The target is a LytTR family transcriptional regulator from Bacteroidota.

Target sequence: MKCIVIDDERIARQGLIEFIKEFDYLEIVGDYANAKLALANTQMESIDLIFLDIQMPSLNGLDFAKLISDHQIMIIFTTAFPEYALEGYQFNAVGYLLKPIFFDSFSQAVQKAKKLWDLSNPQEISSNHFFIRENGQMISIDMENLTYISGLQNYIELNMATGIRHLVHQTLKSIIEELPKNVFVQIHKSYIVNIRHISKIDGALLFIGNKSLPVSRDRRKNLLNLLQQM

Starting binder: SHKAELRKQFVKHFYQEFLDEAIKYGEEYKKTGNLFNLDSALILIRALIKKIKENEGNEALKKIVKEYMKKATKQLKILEKAEAEAKARQ

Backbone model:
Amino acid sequence: MKCIVIDDERIARQGLIEFIKEFDYLEIVGDYANAKLALANTQMESIDLIFLDIQMPSLNGLDFAKLISDHQIMIIFTTAFPEYALEGYQFNAVGYLLKPIFFDSFSQAVQKAKKLWDLSNPQEISSNHFFIRENGQMISIDMENLTYISGLQNYIELNMATGIRHLVHQTLKSIIEELPKNVFVQIHKSYIVNIRHISKIDGALLFIGNKSLPVSRDRRKNLLNLLQQM
Amino acid sequence: SHKAELRKQFVKHFYQEFLDEAIKYGEEYKKTGNLFNLDSALILIRALIKKIKENEGNEALKKIVKEYMKKATKQLKILEKAEAEAKARQ
């Protein structure tokens, strides 16, 4: 995650920079005394996280947050004054750090930002495809277009978003091991679904577009827990 | 062909899995009185009947459609009776 620090107090900026260095997934790309310097010297579309002081002389942190609100940038506010926490709530800030900032509170805010980053930007794999054997031919399957898999004995049917169905001599147990577990979930002994293609759940009925599948009672809890983490 | 027959077995299995889950939810309702289970059973069985009707014109599936429409309609009647009784208690 590329981050910047905006705080008009040099000592506060340096303290944050030292804490940032303790996290290998953070890359500080700039530190600025005010928001105008940050806008002039930073390409905001390249920034993932901002440590932002609320009270600054010219453009305060809340006004700056409004100015950049159309970017997908996470914000951790810093302030000496706890009364500003309610105003930051309006911006869906990742965290609030009351000065003086202790490492434990800093670490908790940054870990929350990392968790949200990982959910919003799942690891891109160099191969978004895997290969199956159908009728003696190797067929490349695009995982993003694989909506669900149905199984019967030693055969599976891969249901593509296009309506194409691949019939493969394989088991559900075997294929689920080749699929990302945070994306593909078994909802029934006979069905694995791509959670990114779920359009609706109504009781025990799960919808993928206009198609629907049963959710077994024993798997419903795990499915709902996984969907809450999205 | 083998592939065509296997695909008919997938349709039959799909119908059977809907039916089995609807029955399980209905049995859990009888055991616990939890209305979520009755509502889930009804949703599943009504969705199954709709799916079977989508294949009524398919000559290759004629026997499967007939078999599962009979089974699904029987279950629907059982569940609708339970629903009517539950509403009368409200």

All structures and outcomes here are computed predictions, untested by experiment.

## Step 1: Phe14Val and Phe18Asn

On the binder's first helix, Phe14 rests against target Tyr191 and Leu213, and Phe18 against target Leu205, Ser212, Leu213 and Pro214. What these mutations do to predicted binding is reduce it sharply. No reliable pose emerges, perhaps because too much hydrophobic contact goes at once.

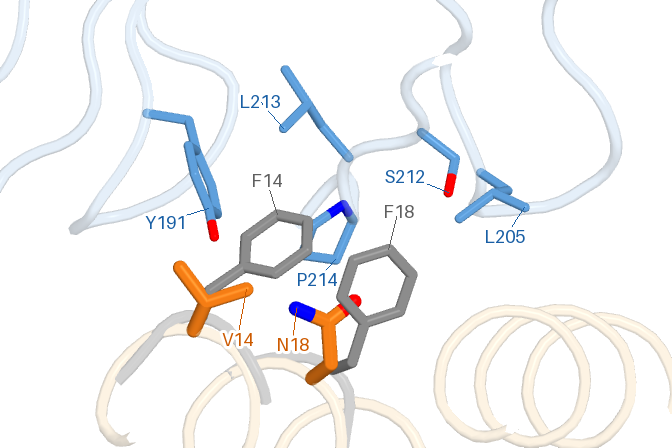
Phe18Asn and Phe14Val (old side chains gray, new orange) beside target Tyr191, Leu205 and Leu213 (blue). The close-ups each come from a single predicted structure, whose polar contacts are dashed; the text goes by what most predictions agree on, which may be fewer bonds.

## Step 2: Phe10Asp and Ser40Glu

Binder Phe10 lies across target Ser150 to Leu152, Tyr155 to Glu157, and Leu167, while second-helix Ser40 grazes target Gly203 and Ala204. The pair seems to hurt predicted binding badly. The binder's placement becomes uncertain, and burying a carboxylate near target Glu157 is a plausible cause.

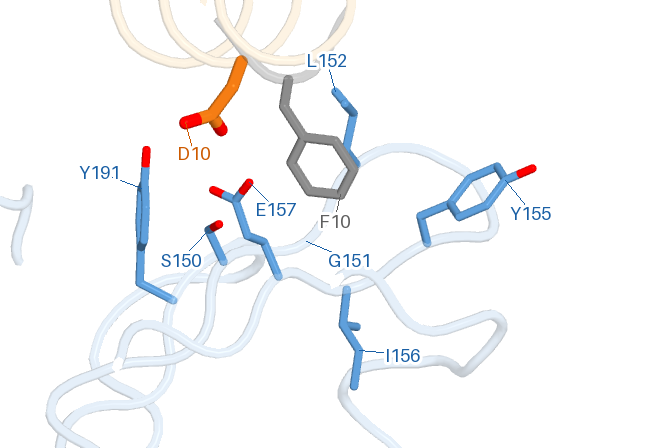
Phe10Asp with target Leu152, Tyr155 and Glu157.

## Step 3: His13Tyr and Phe14Ile

Binder His13 touches target Leu152 and hydrogen-bonds to Ser190 and the Gly151 backbone; binder Phe14 meets target Tyr191 and Leu213. Swapping in both mutations is expected to leave a much weaker binder. It docks unconvincingly, possibly because tyrosine cannot reproduce histidine's hydrogen bonds.

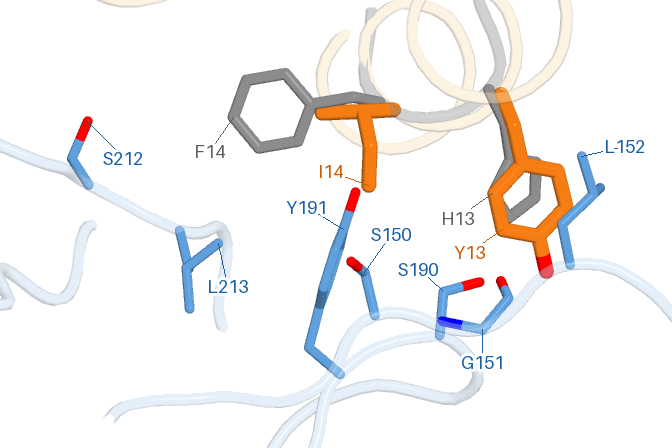
His13Tyr and Phe14Ile, overlaid on the earlier pose, with target Gly151, Ser190 and Tyr191.

## Step 4: Glu17Leu and Tyr25Val

Binder Glu17 pairs with target Lys189 and contacts His188 and Tyr191. Binder Tyr25 meets target Ala204, Arg217 and the Val215 backbone. All told, the variant is predicted to bind far more weakly. No dependable pose results, perhaps because neither new side chain can hydrogen-bond.

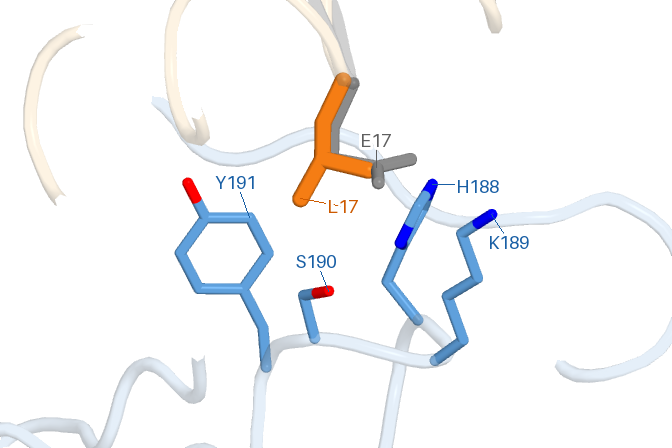
Glu17Leu with target His188, Lys189 and Tyr191.

## Step 5: Phe14Glu and Tyr25Asp

These mutations remove the binder's rings from target Tyr191 and Leu213, and from target Ala204, Val215 and Arg217. The predicted effect is strongly favorable, making this the running best. Glu14 forms a salt bridge with target Lys211, and Asp25 with target Arg220. Matching these positive charges probably helps, though each mutation's share is unknown.

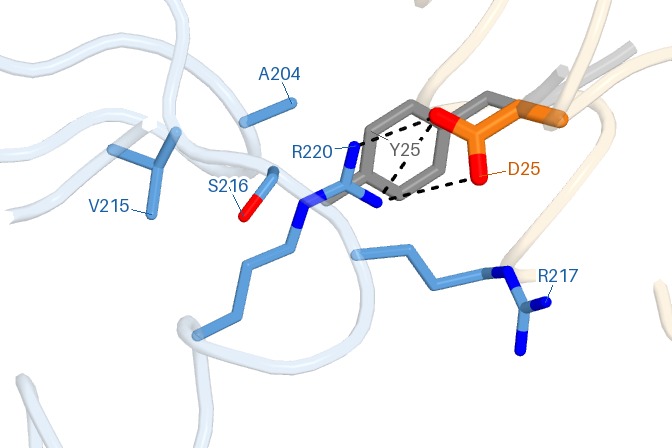
Tyr25Asp with target Val215, Arg217 and Arg220.

## Step 6: Glu28Trp and Ile43Lys

Binder Glu28 pairs with target Arg217, and second-helix Ile43 touches target Leu205. Relative to the running best, the variant improves predicted binding, and both mutations carry forward. Trp28 lies against target Arg217, while Lys43 forms a salt bridge with target Asp202. Either contact could outweigh the lost charge pair.

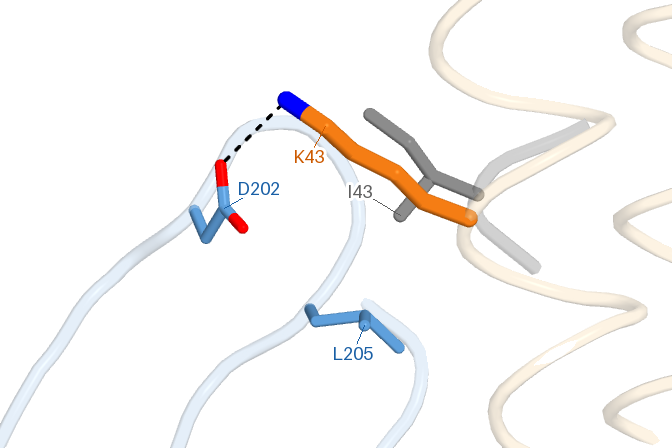
Ile43Lys with target Asp202 and Leu205.

## Step 7: Glu21Lys and Leu44Met

Binder Glu21 hydrogen-bonds to target His188 and touches Ser216; second-helix Leu44 sits against target Ala204, Leu205 and Pro214. These mutations seem to hurt modelled binding severely. The pose is unresolved, but lysine may be unwelcome near the target's arginines.

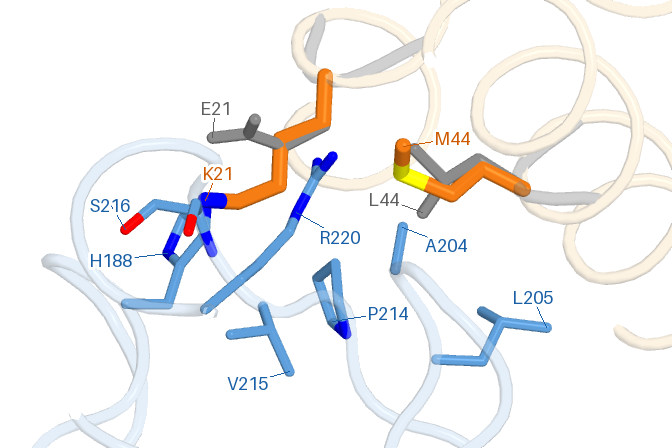
Glu21Lys and Leu44Met, overlaid on the earlier pose, with target His188, Leu205 and Pro214.

## Step 8: Arg7Ala and Leu44Phe

Binder Arg7 pairs with target Glu157 and bonds to the Arg165 backbone; binder Leu44 covers target Ala204, Leu205 and Pro214. The swap is predicted to leave a far weaker binder. Ala7 makes no lasting contact, Phe44 keeps leucine's partners, and the pose moves. The lost salt bridge or the added bulk could be responsible.

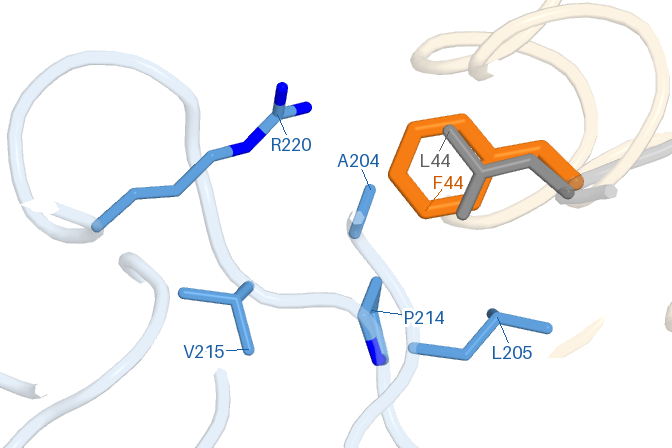
Leu44Phe with target Ala204, Leu205 and Pro214.

## Step 9: Leu6Met and Phe10His

Binder Leu6 touches target Tyr155 and Leu167, part of the broad patch under binder Phe10. Overall, the variant binds much more weakly in the prediction. Met6 keeps leucine's partners, but His10 loses target Ser150, Tyr155 and Leu167, suggesting that a smaller, more polar ring covers this patch poorly.

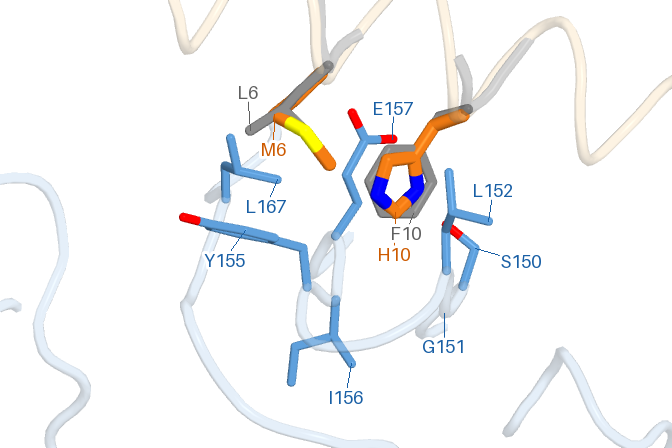
Phe10His and Leu6Met with target Leu152, Tyr155 and Leu167.

## Step 10: Glu14Tyr

Binder Glu14 holds a salt bridge to target Lys211. The prediction for tyrosine is unfavorable. The ring leans on that lysine and hydrogen-bonds to the target's Ser212 backbone, which apparently does not repay the lost charge pairing.

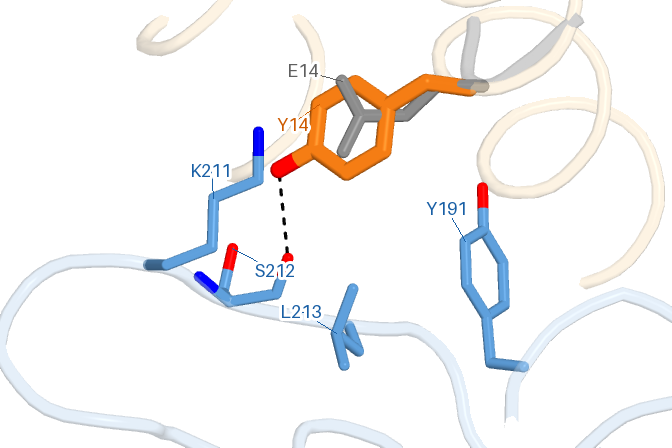
Glu14Tyr with target Lys211 and Ser212.

## Step 11: Glu21Arg

Binder Glu21 contacts target His188 and Ser216. What arginine does to computed binding is reduce it. Arg21 bonds to the target's Val215 backbone but gives up His188 and approaches Arg217, so charge repulsion is a likely cost.

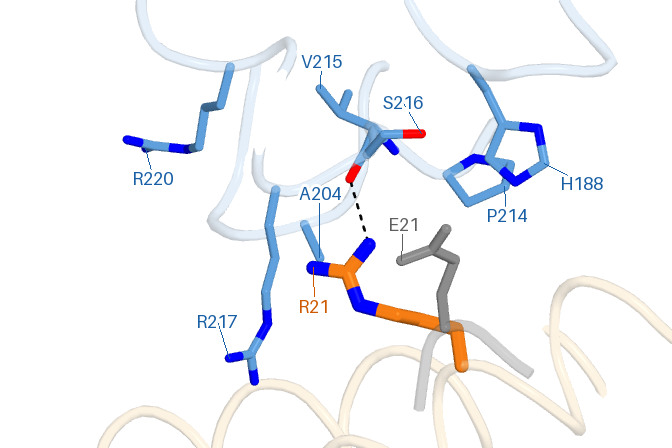
Glu21Arg with target His188, Val215 and Arg217.

## Step 12: Phe18Ile and Lys51Arg

Binder Phe18 spans target Leu205 and Ser212 to Pro214; second-helix Lys51 bonds to the target's Ser212 backbone near Lys211. This pair appears to hurt predicted binding greatly. Arg51 keeps that bond, whereas Ile18 reaches only target Pro214, making lost aromatic packing the likelier cause.

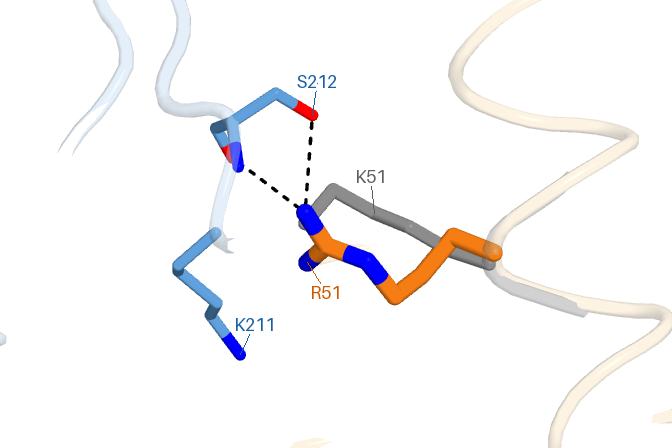
Lys51Arg with target Lys211 and Ser212.

## Step 13: His2Asn and Glu21Lys

Binder His2 and Glu21 hydrogen-bond to target Tyr155 and His188, respectively. Swapping both is expected to leave a much weaker binder. Asn2 loses its hold, Lys21 only brushes the target, and binder Asp25 parts from target Arg220. Positive charge at position 21 again looks unsuitable, though the loss of His2 may contribute.

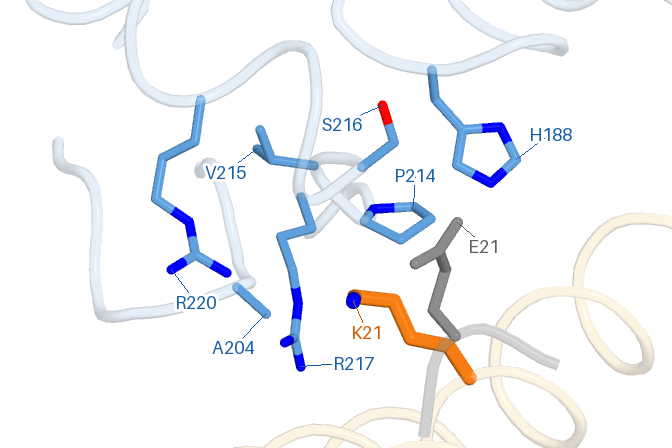
Glu21Lys with target His188, Arg217 and Arg220.

## Step 14: Glu17Asn

Binder Glu17 now touches target His188, pairs with Lys189 and hydrogen-bonds to Ser190. All told, the variant is predicted to bind more strongly, and it becomes the running best. Asn17 gives up the salt bridge but hydrogen-bonds to target Ser190 and Tyr191, suggesting that a shorter amide fits this polar spot better.

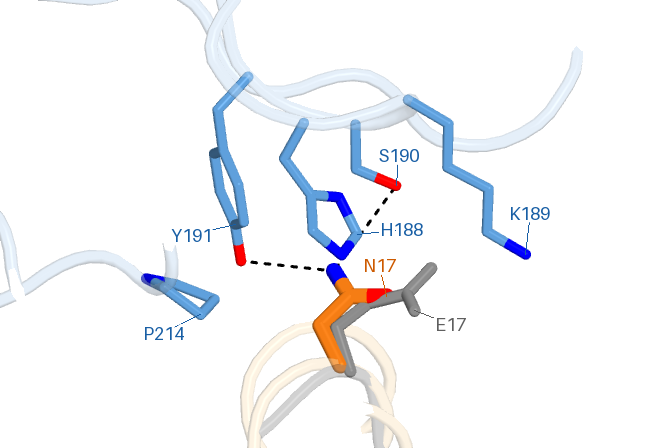
Glu17Asn with target His188, Ser190 and Tyr191.

## Step 15: Lys3Leu and Ser40Ile

Binder Lys3 pairs with target Glu134 and touches Leu167; binder Ser40 hydrogen-bonds to target Arg220. The modelled effect is unfavorable. Leu3 and Ile40 still touch target Leu167 and Arg220, respectively, but the packing probably cannot replace the polar bonds.

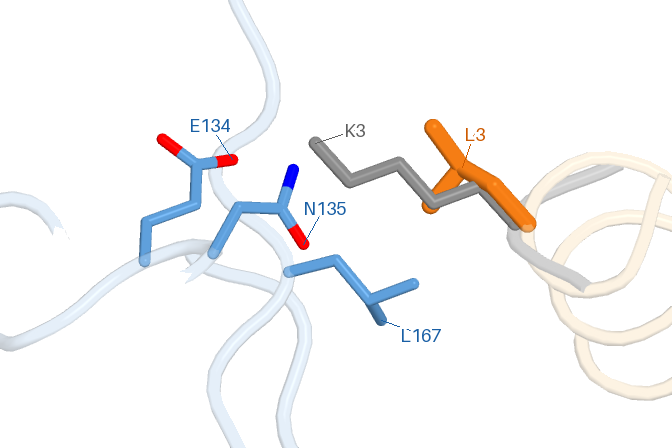
Lys3Leu with target Glu134 and Leu167.

## Step 16: Arg7Lys and Asp25Val

Binder Arg7 engages target Glu157 and Arg165, and binder Asp25 pairs with target Arg220. Relative to the running best, these mutations reduce predicted binding. Neither new residue keeps a stable contact, and binder Glu21 loses target His188. The missing salt bridges likely matter, and lysine's charge alone does not preserve arginine's contacts.

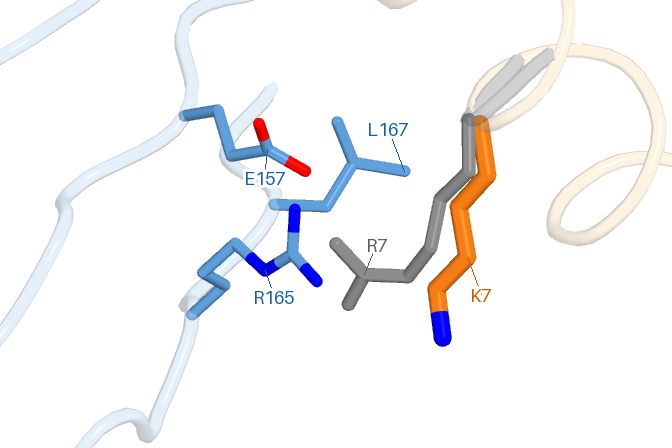
Arg7Lys with target Glu157 and Arg165.

## Step 17: Lys24Asp and Asp25Tyr

Binder Lys24 has no consistent partner, while Asp25 pairs with target Arg220. The mutations seem to help predicted binding, and both are kept. Asp24 forms a salt bridge with target Arg217. The restored Tyr25 lies against target Ala204 and Arg217 and bonds to the Val215 and Arg217 backbones. Shifting the acid to position 24 plausibly lets charge pairing and aromatic packing coexist.

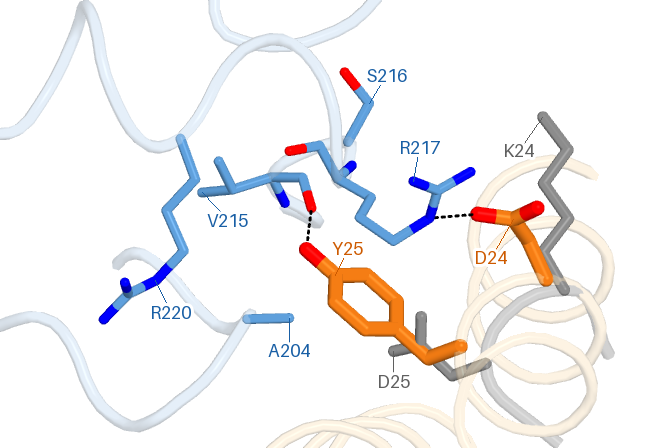
Asp25Tyr and Lys24Asp with target Ala204, Val215 and Arg217.

## What the predictions favor

The best design overall comes from step 17 and carries Phe14Glu, Glu17Asn, Lys24Asp, Glu28Trp and Ile43Lys. It is predicted to bind far better than the start, with a confidently modelled interface.

Final binder: SHKAELRKQFVKHEYQNFLDEAIDYGEWYKKTGNLFNLDSALKLIRALIKKIKENEGNEALKKIVKEYMKKATKQLKILEKAEAEAKARQ

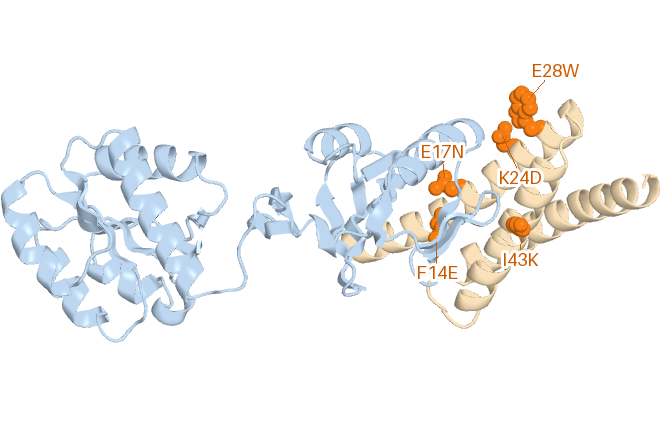
The final complex, with the target pale blue, the binder pale orange and side chains that differ from the start as orange spheres.

The predictions favor a first helix anchored by Phe10, on the patch around target Leu152 and Tyr155, and Phe18, on target Leu205, Leu213 and Pro214. Binder Leu6, Tyr25 and Leu44 extend that packing.

Around these anchors, they favor complementary charges: binder Arg7, Glu14, Asp24 and Lys43 opposite target Glu157, Lys211, Arg217 and Asp202, respectively. The target's polar stretch from His188 to Tyr191 suits hydrogen-bonding side chains, here binder His13, Asn17 and Glu21.

They disfavor positive charge at binder position 21, smaller or polar replacements at 10 and 18, valine at 25, and losing Arg7 or Glu14. Only positions 14, 17 and 21 are tested by single mutations, so the other preferences are inferences from paired changes and modelled contacts.